# Side-chain swaps in an antibody Fv against a MerR family protein

Target, a MerR HTH family regulatory protein from Verrucomicrobiaceae (possibly one domain of it): MSSAHSSPLPYESAETETRYSLEVIAELTGVDTATILHYREAGFIPPAERSPASQAIFDQEDLRQLRRIEHLRANCAVNDQGLRLILNLLDEVESLRQQVRQRW

Starting Fv: VH: QVQLQQSGAELMKPGASVKISCKSTGYTFTSYAMEWIKQRPGHGLEWIGEILPWSGKKNYNEKFKGKATFTADTSSNTAYMQLSSLTFEDSAVYYCARAKWIRHIWPIGYWGQGTSVTVSS VL: DIVMTQSPSSLSASLGGRVTITCKASQDIFFFLGWYQHRPGKGPRLLIHYAYHLHPGIPSRFSGGGSGRDYSFNISNLEPEDIATYYCLQNFSPNTFGGGTKLEIK

A model of the two together, with the target as the first chain:
């Protein structure tokens, strides 16, 4: 089961699934290419589709996540372990908020 | 379908070395970490370490540094673990396992069938 | 390294019953804990990740809980297929399994 903004969807209206090269997503985020690849290796960005060459392909969810990471790093002095902790806590808070809304 | 096929059982003498293979199918080998786990009878599971095939980076449990050596052959989608200077304490079942990405973490997900190594005089 | 102390080492319970297994970490692991099932003759499988989240395809009669250093795992409505050894694994820094719990169903 996928959400509207996190994975391929059955919804097929005018919305287009955009893919970015490593160079383009680096330009869009202001993050150098080596750092983006590091984030994928470290588990902040999910693995690419099916080959080493396609590890240089990113989607809208990856762009959103890179911007989130850069926002956190710009405003906090965190290393990778701290970033991993914060991102998991934020996702957990959202999951719990969804559960509370469904009960009420 | 993701599948990890390990090499067969090994009967070894103390002091020897053994190399265990783990052949991957059904996914992109170089996009996921490969984990190695030891299971001794009566001792449960022990994480040996991992190899990241896209970079060749290796991370070892300190306990197994000098004992285990990881390699990966991206042309055959096969990971290897070599165990050196075998002792009776190295007698165990050894698993390869692929880490699966979930919510910014890589929990160990798909496991091979195990390779039995028996060290005896 | 982080030591995981899992309890009990074995237990026996009735079909339809409920069991609880615990893991205590030697230091705070911040929910970076998974629970694994190892059935005889099969490879291990992941049941729960991040202390609370069911892995896709796992029945809701499995659940996890806890925080800090103290974590728990529950199976309700026990079925014959639940005969297995269960392990916790901390993956905060880097990876340590608990000692395992062998479950028998009588």
């Amino acid at each position: 089961m996928s959400s509207a903004h996190s994975s391929p969807l059955p919804y097929e209206s005018a919305e287009t699934e955009t893919r970015y090269s490593l160079e383009v997503i680096a330009e869009l985020t202001g993050v150098d290419t080596a750092t983006i690849l590091h984030y994928r290796e470290a588990g902040f960005i999910p693995p690419a589709e099916r080959s080493p060459a396609s590890q240089a392909i990113f989607d809208q969810e990856d762009l959103r996540q890179l911007r989130r990471i850069e926002h956190l790093r710009a405003n906090c002095a965190v290393n990778d372990q701290g970033l991993r902790l914060i991102l998991n806590l934020l996702d957990e808070v959202e999951s719990l908020r969804q559960q509370v809304r469904q009960r009420w | 379908q993701v599948q990890l096929q390990q090499s067969g059982a090994e009967l070894m003498k103390p002091g020897a070395s053994v190399k265990i293979s783990c052949k991957s199918t059904g996914y992109t080998f170089t996009s996921y970490a490969m984990e190695w786990i030891k299971q001794r009878p009566g001792h449960g599971l022990e994480w040996i370490g991992e190899i990241l095939p896209w970079s060749g980076k290796k991370n070892y449990n300190e306990k197994f540094k000098g004992k285990a050596t990881f390699t990966a052959d991206t042309s055959s989608n096969t990971a290897y673990m070599q165990l050196s200077s075998l002792t009776f304490e190295d007698s165990a079942v050894y698993y390869c396992a692929r880490a699966k990405w979930i919510r910014h973490i890589w929990p160990i997900g798909y496991w091979g069938q195990g390779t039995s190594v028996t060290v005896s005089s | 390294d982080i030591v995981m102390t899992q309890s009990p080492s074995s237990l026996s319970a009735s079909l339809g019953g409920r069991v609880t297994i615990t893991c205590k970490a030697s230091q705070d692991i911040f929910f970076f804990l998974g629970w694994y099932q190892h059935r005889p003759g099969k490879g291990p499988r992941l049941l729960i990740h991040y202390a609370y989240h069911l892995h896709p395809g796992i029945p809701s009669r499995f659940s996890g809980g806890g925080s800090g250093r103290d974590y728990s795992f529950n199976i309700s409505n026990l079925e014959p297929e639940d005969i297995a050894t269960y392990y916790c694994l901390q993956n905060f820094s880097p990876n340590t399994f608990g000692g395992g719990t062998k479950l028998e169903i009588k």

Binder residues carry H: or L: for the heavy or light chain, and unprefixed residues are the target's. Numbering is sequential along each chain, not Kabat-style. All structures and binding outcomes here are computed, not measured.

The site combines a helical face, including Gln81, Arg84, Leu85, Asn88 and Glu92, with a loop running from Gly43 to Gln55. Initially the light chain covers the helix, CDR-H1 meets the loop, and CDR-H3 spans both.

## Round 1

Given H:threonine 28 to glutamine, H:serine 31 to tyrosine and L:asparagine 91 to glutamate, predicted binding drops. H:Thr28 packs against Arg50 and Ser51 and hydrogen bonds to the Arg50 backbone, whereas the longer glutamine only grazes the loop. H:Tyr31 gains packing on Ala48 and L:Glu91 keeps the backbone bond to Arg84, but H:Trp101 loses its bond to Gly43. Weaker anchoring on the loop may be the cost.

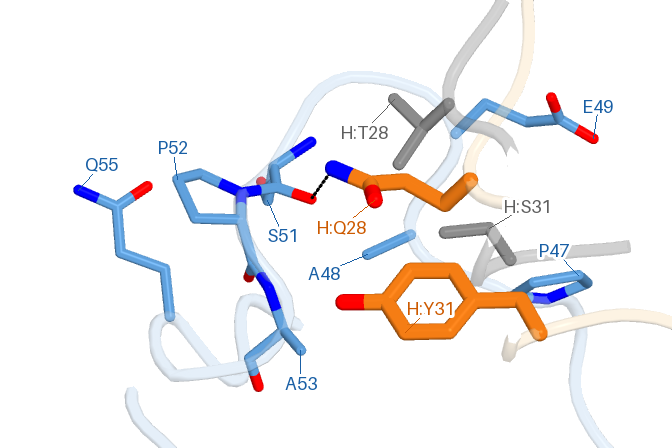
H:Ser31 to tyrosine and H:Thr28 to glutamine near Ala48, Glu49 and Ser51, with old side chains gray, new ones orange and target residues blue. Here and below, any dashes link polar atoms that lie close in one sampled model; only those that persist from model to model count as bonds in the text.

## Round 2

Next to the best design so far, still the starting one, the variant with H:threonine 28 to asparagine and L:phenylalanine 32 to isoleucine is predicted to bind far worse. No reliable pose emerges, so only the old contacts can guide us. L:Phe32 lies across Arg84, Leu85 and Asn88, a broad patch that branched isoleucine may cover poorly.

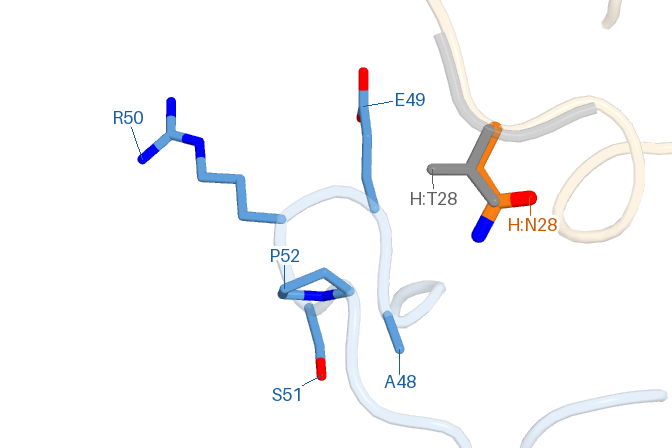
H:Thr28 to asparagine beside Glu49, Arg50 and Ser51.

## Round 3

H:tryptophan 101 to arginine, H:isoleucine 105 to glutamine and H:tryptophan 106 to leucine versus the best design so far: a large predicted advantage to the existing design. The variant cannot be placed confidently. Both tryptophans pack on Gly43 and Pro47, where flat rings suit the exposed backbone and proline, so removing them together may leave too little support.

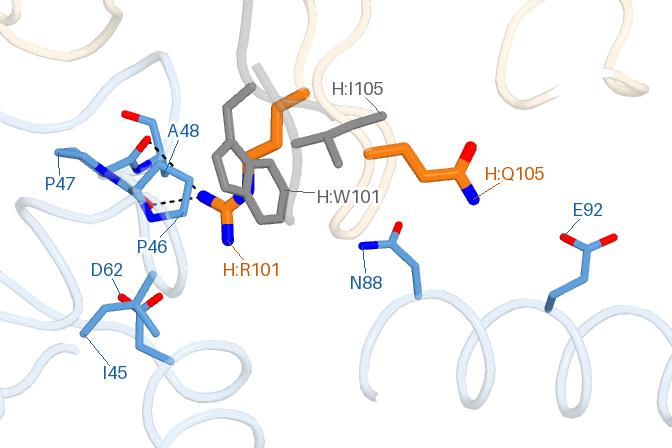
H:Trp101 to arginine and H:Ile105 to glutamine, with Pro46, Pro47 and Asn88.

## Round 4

Swapping L:phenylalanine 31 to lysine and L:phenylalanine 32 to leucine is expected to weaken binding sharply. The pose is uncertain. L:Phe31 only brushes Leu89, making the lost L:Phe32 ring the more obvious suspect, though lysine also brings charge near a hydrophobic patch.

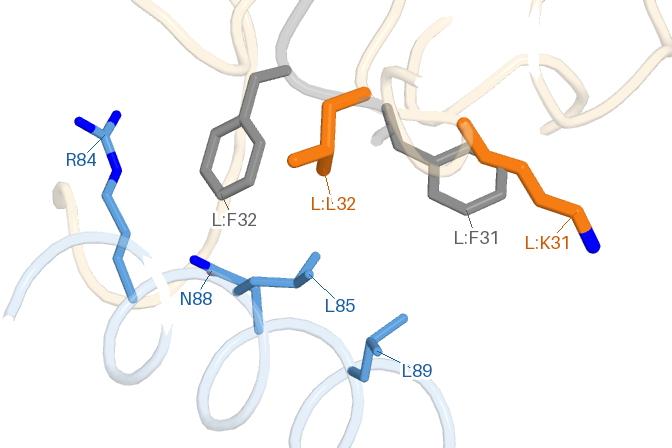
L:Phe31 to lysine and L:Phe32 to leucine by Arg84, Leu85, Asn88 and Leu89.

## Round 5

When H:threonine 28 to serine, L:phenylalanine 30 to tryptophan and L:phenylalanine 32 to arginine are introduced, predicted binding is greatly weakened. Again there is no dependable pose. Both phenylalanines pack on Leu85, and arginine at L:32 would put positive charge beside Arg84, a plausible but unisolated penalty.

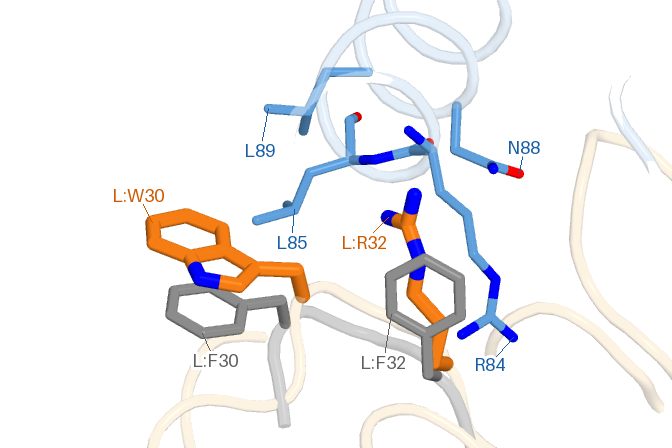
L:Phe30 to tryptophan and L:Phe32 to arginine, overlaid on the earlier pose near Arg84 and Leu85.

## Round 6

Modelled binding, given L:phenylalanine 31 to tyrosine and L:phenylalanine 92 to valine, falls steeply. L:Phe92 packs on Gln81 while its backbone bonds to Gln81 and Arg84. Valine could make those bonds in principle but offers much less packing surface. Without a trustworthy pose, that remains a guess.

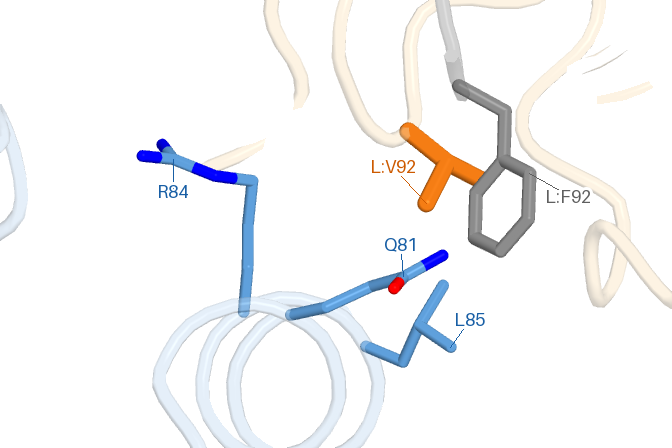
L:Phe92 to valine beside Gln81, Arg84 and Leu85.

## Round 7

Compared with the best design so far, the variant with L:phenylalanine 31 to isoleucine and L:asparagine 91 to tyrosine is predicted to bind much worse. Its placement is unresolved. L:Asn91 bonds to Arg84 through its backbone, and a bulky ring might displace that stretch. Alternatively, L:Phe31 may matter more than its faint contact suggests.

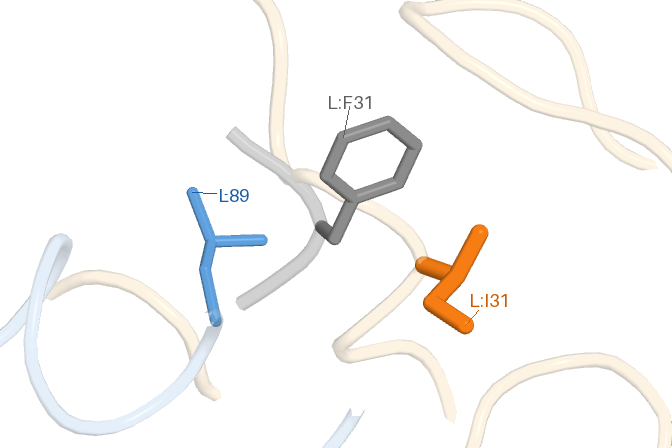
L:Phe31 to isoleucine near Leu89.

## Round 8

H:leucine 52 to phenylalanine, H:lysine 57 to threonine and H:isoleucine 105 to glutamate versus the best design so far: the prediction favors the existing design. The pose shifts, with H:Phe52 packing on Ala42 and Gly43 where leucine met Glu41. CDR-H1 gains hydrogen bonds to the loop, but H:Trp101 loses its bond to Gly43. H:Glu105 gives up isoleucine's light touch on Arg84 and Asn88, and its charge may sit badly near Asp91 and Glu92.

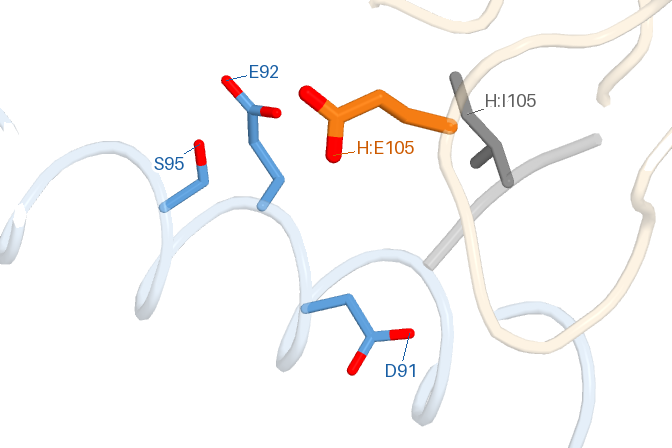
H:Ile105 to glutamate near Asp91, Glu92 and Ser95, with the old binder overlaid on the new pose.

## Round 9

Swapping H:tyrosine 27 to glutamate and H:lysine 57 to glutamine is expected to weaken binding. No clear pose results, and the old contacts explain little: H:Tyr27 has no stable target contact, and H:Lys57 only skims Glu41.

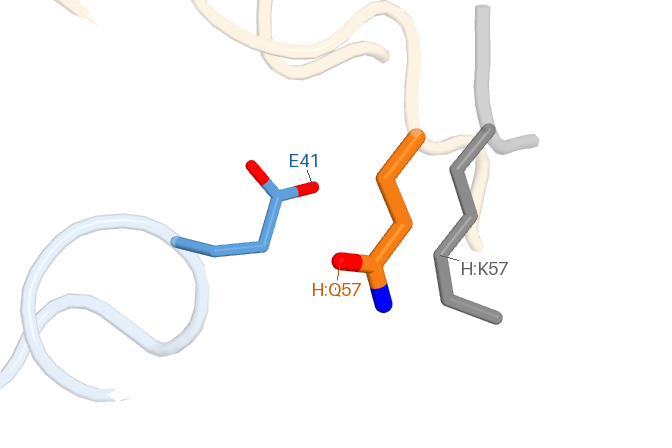
H:Lys57 to glutamine near Glu41.

## Round 10

With H:threonine 30 to isoleucine and H:tryptophan 54 to leucine introduced, predicted binding is essentially unchanged. H:Ile30 still packs on Pro52 but loses the backbone bond to Gln55, while H:Leu54 packs on Gln55, which tryptophan hardly reached. New bonds to Glu49 appear to offset those lost at Gly43 and Gln65. The starting design stays.

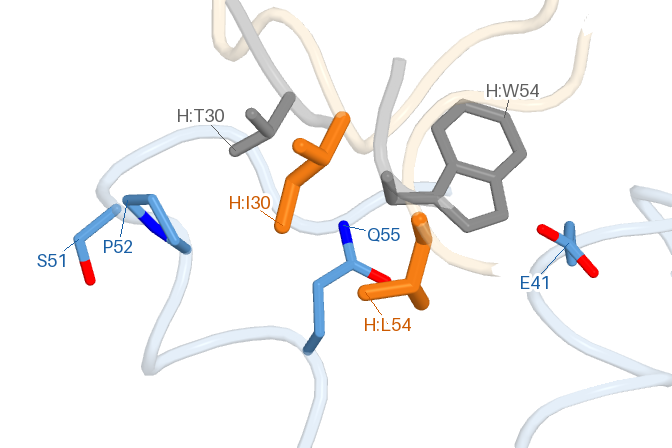
H:Thr30 to isoleucine and H:Trp54 to leucine around Glu41, Pro52 and Gln55.

## Round 11

Given H:tryptophan 101 to arginine and L:phenylalanine 92 to tryptophan, predicted binding rises. H:Arg101 gives up Gly43 but keeps packing on Pro46, bonds to the Pro47 backbone and forms a salt bridge with Glu49. Its long stem and charged tip suit this proline-rich, acidic stretch. L:Trp92 loses the backbone bond to Arg84 but extends its packing from Gln81 to Leu85.

Neither swap can be credited alone, and both carry forward. Round 3 also had H:Arg101, so its companion swaps probably mattered there.

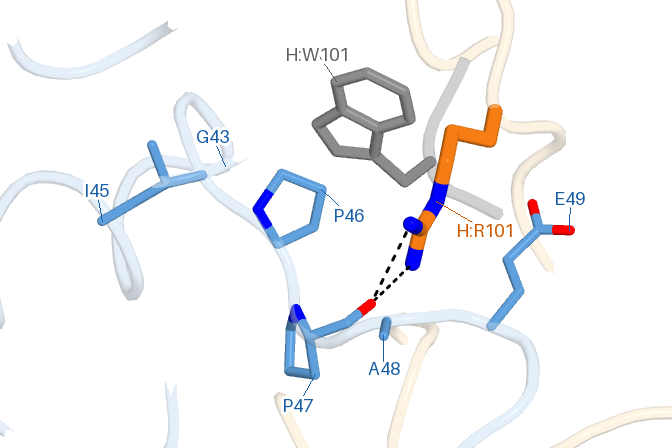
H:Trp101 to arginine beside Pro46, Pro47 and Glu49.

## Round 12

Next to the new best design so far, the variant with H:leucine 52 to arginine and H:isoleucine 105 to leucine is predicted to bind far worse. It yields no credible pose. H:Leu52 packs on Glu41, and H:Ile105 now makes a backbone bond to Arg84. Arginine near glutamate looks attractive, but it may not fit, or losing isoleucine's branching may disturb CDR-H3.

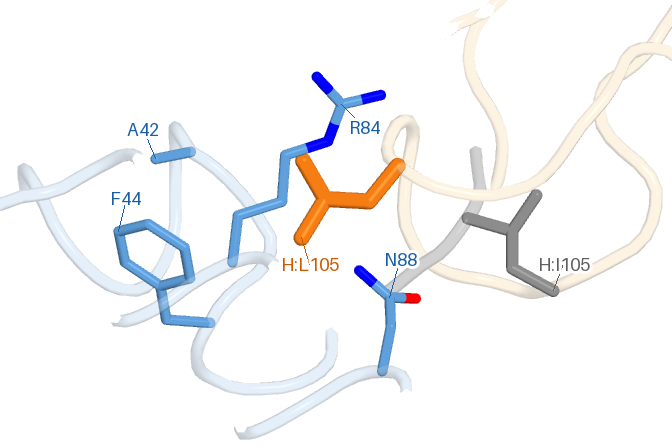
H:Ile105 to leucine among Phe44, Arg84 and Asn88.

## Round 13

H:threonine 30 to asparagine, H:serine 55 to asparagine and H:arginine 101 to glutamine versus the best design so far: the variant trails badly in the prediction. Its pose is unreliable. Neutral glutamine cannot keep the Glu49 salt bridge, and H:Thr30's bond to the Ala53 backbone is also at risk. H:Ser55 has only marginal contacts to lose.

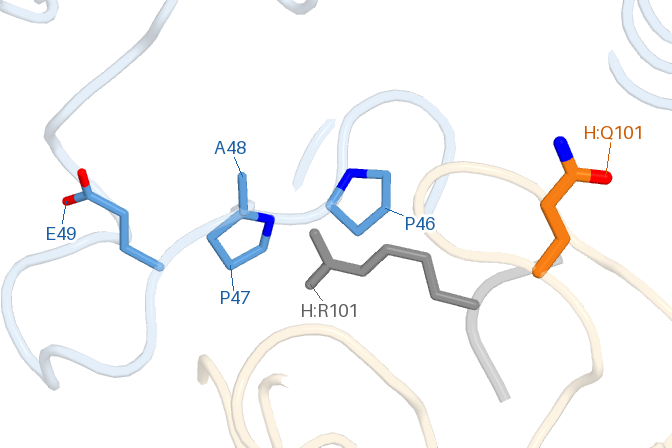
H:Arg101 to glutamine near Pro46, Pro47 and Glu49.

## Round 14

Swapping H:methionine 34 to isoleucine, H:tryptophan 54 to tyrosine and H:histidine 104 to tyrosine is expected to improve binding. H:Tyr104 retains histidine's packing on Phe44 and Leu87, its bond to Gln65 and its backbone bonds to Arg84 and Asn88, and adds packing on Asn88. A larger ring with a polar tip seems well matched to this mixed pocket.

H:Tyr54 leaves Arg40 and Pro47 for Gln55, and neighboring H:Ser55 now hydrogen bonds to Glu41, although CDR-H1 loses bonds to Ala48 and Glu49. Position H:34 has no steady target contact either way. All three swaps carry forward, their individual shares unknown.

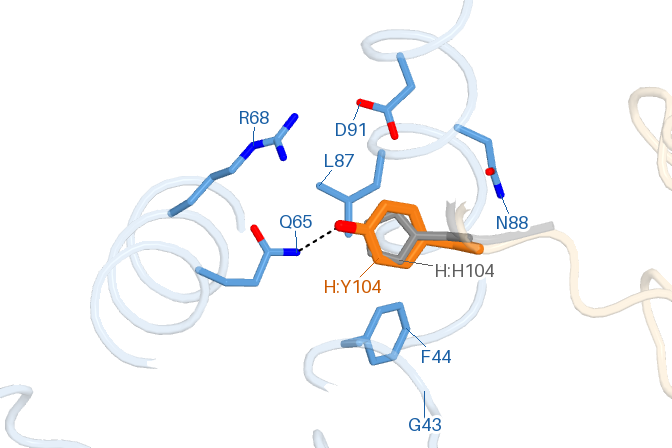
H:His104 to tyrosine among Phe44, Gln65, Leu87 and Asn88.

## Round 15

When H:tyrosine 104 to asparagine and L:phenylalanine 32 to glutamine enter the best design so far, predicted binding is severely weakened. No convincing pose forms. Small polar amides replace the rings covering Phe44, Leu87 and Leu85, probably sacrificing hydrophobic packing on both chains.

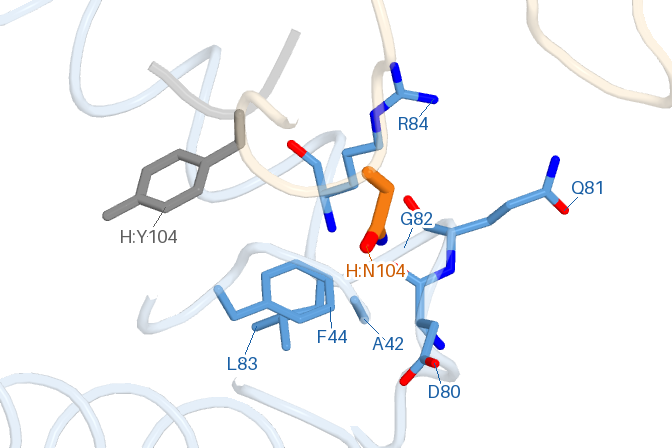
H:Tyr104 to asparagine, overlaid on the earlier pose, with Phe44, Gln81 and Arg84.

## Round 16

Predicted binding, given H:leucine 52 to valine, H:arginine 101 to glutamine and H:tyrosine 104 to leucine, drops. Much of the packing survives: H:Val52 on Glu41, H:Gln101 on Pro46, and H:Leu104 on Phe44 and Leu87. However, the side-chain bonds to Pro47 and Gln65 disappear, as do H:104's packing on Asn88 and H:Tyr54's on Gln55. Hydrophobic contact alone appears insufficient.

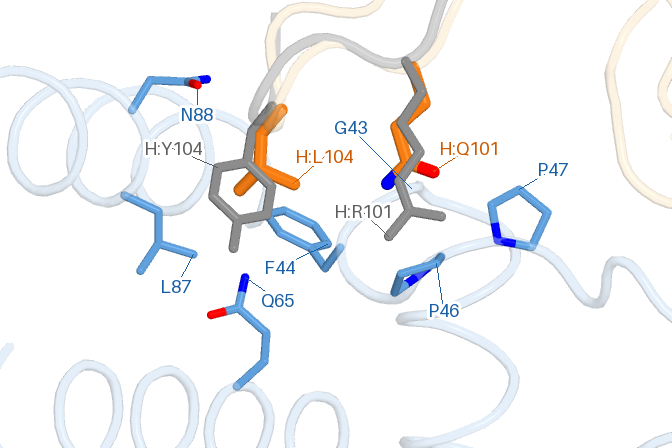
H:Tyr104 to leucine and H:Arg101 to glutamine, with Phe44, Pro47, Gln65 and Leu87.

## What the predictions favor

The best design overall comes from round 14 and combines H:Ile34, H:Tyr54, H:Arg101, H:Tyr104 and L:Trp92. It has a confidently modelled interface and is predicted to bind far better than the start.

Final Fv: VH: QVQLQQSGAELMKPGASVKISCKSTGYTFTSYAIEWIKQRPGHGLEWIGEILPYSGKKNYNEKFKGKATFTADTSSNTAYMQLSSLTFEDSAVYYCARAKRIRYIWPIGYWGQGTSVTVSS VL: DIVMTQSPSSLSASLGGRVTITCKASQDIFFFLGWYQHRPGKGPRLLIHYAYHLHPGIPSRFSGGGSGRDYSFNISNLEPEDIATYYCLQNWSPNTFGGGTKLEIK

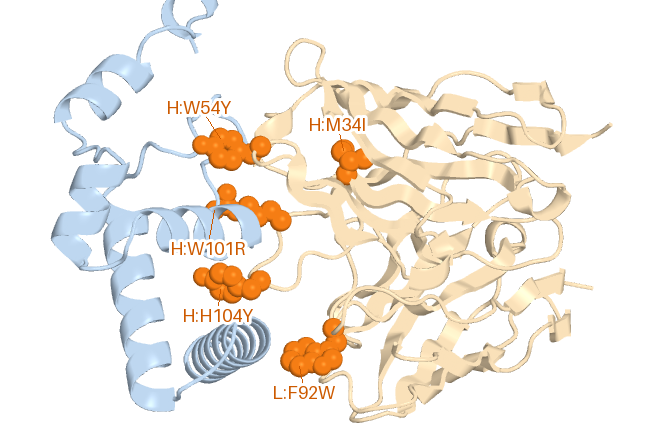
The final complex, with the target pale blue, the binder pale orange and side chains that differ from the start as orange spheres.

On the helix, the predictions favor aromatics at L:30, L:32 and L:92 around Leu85, backbone bonds to Gln81, Arg84 and Asn88, and polar partners for Glu92 in H:Arg103 and L:His53. Between helix and loop, H:104 does best with a ring that also hydrogen bonds to Gln65.

On the loop, they favor H:Trp106 against Gly43 and Pro46, and a long hydrogen-bond donor at H:101 reaching the Pro47 backbone. The Glu49 salt bridge is absent from the final model, so it seems dispensable. Nearby, H:Leu52 and H:Ser55 meet Glu41, and H:Tyr54 packs on Gln55.

They argue against removing the rings at L:32, L:92 or H:104, or shortening H:Arg101 to glutamine. Every variant altering H:Thr28, H:Leu52, H:Ile105, L:Phe31 or L:Asn91 also fared worse. Since swaps always came in groups, treat these as cautions rather than proven single-residue effects.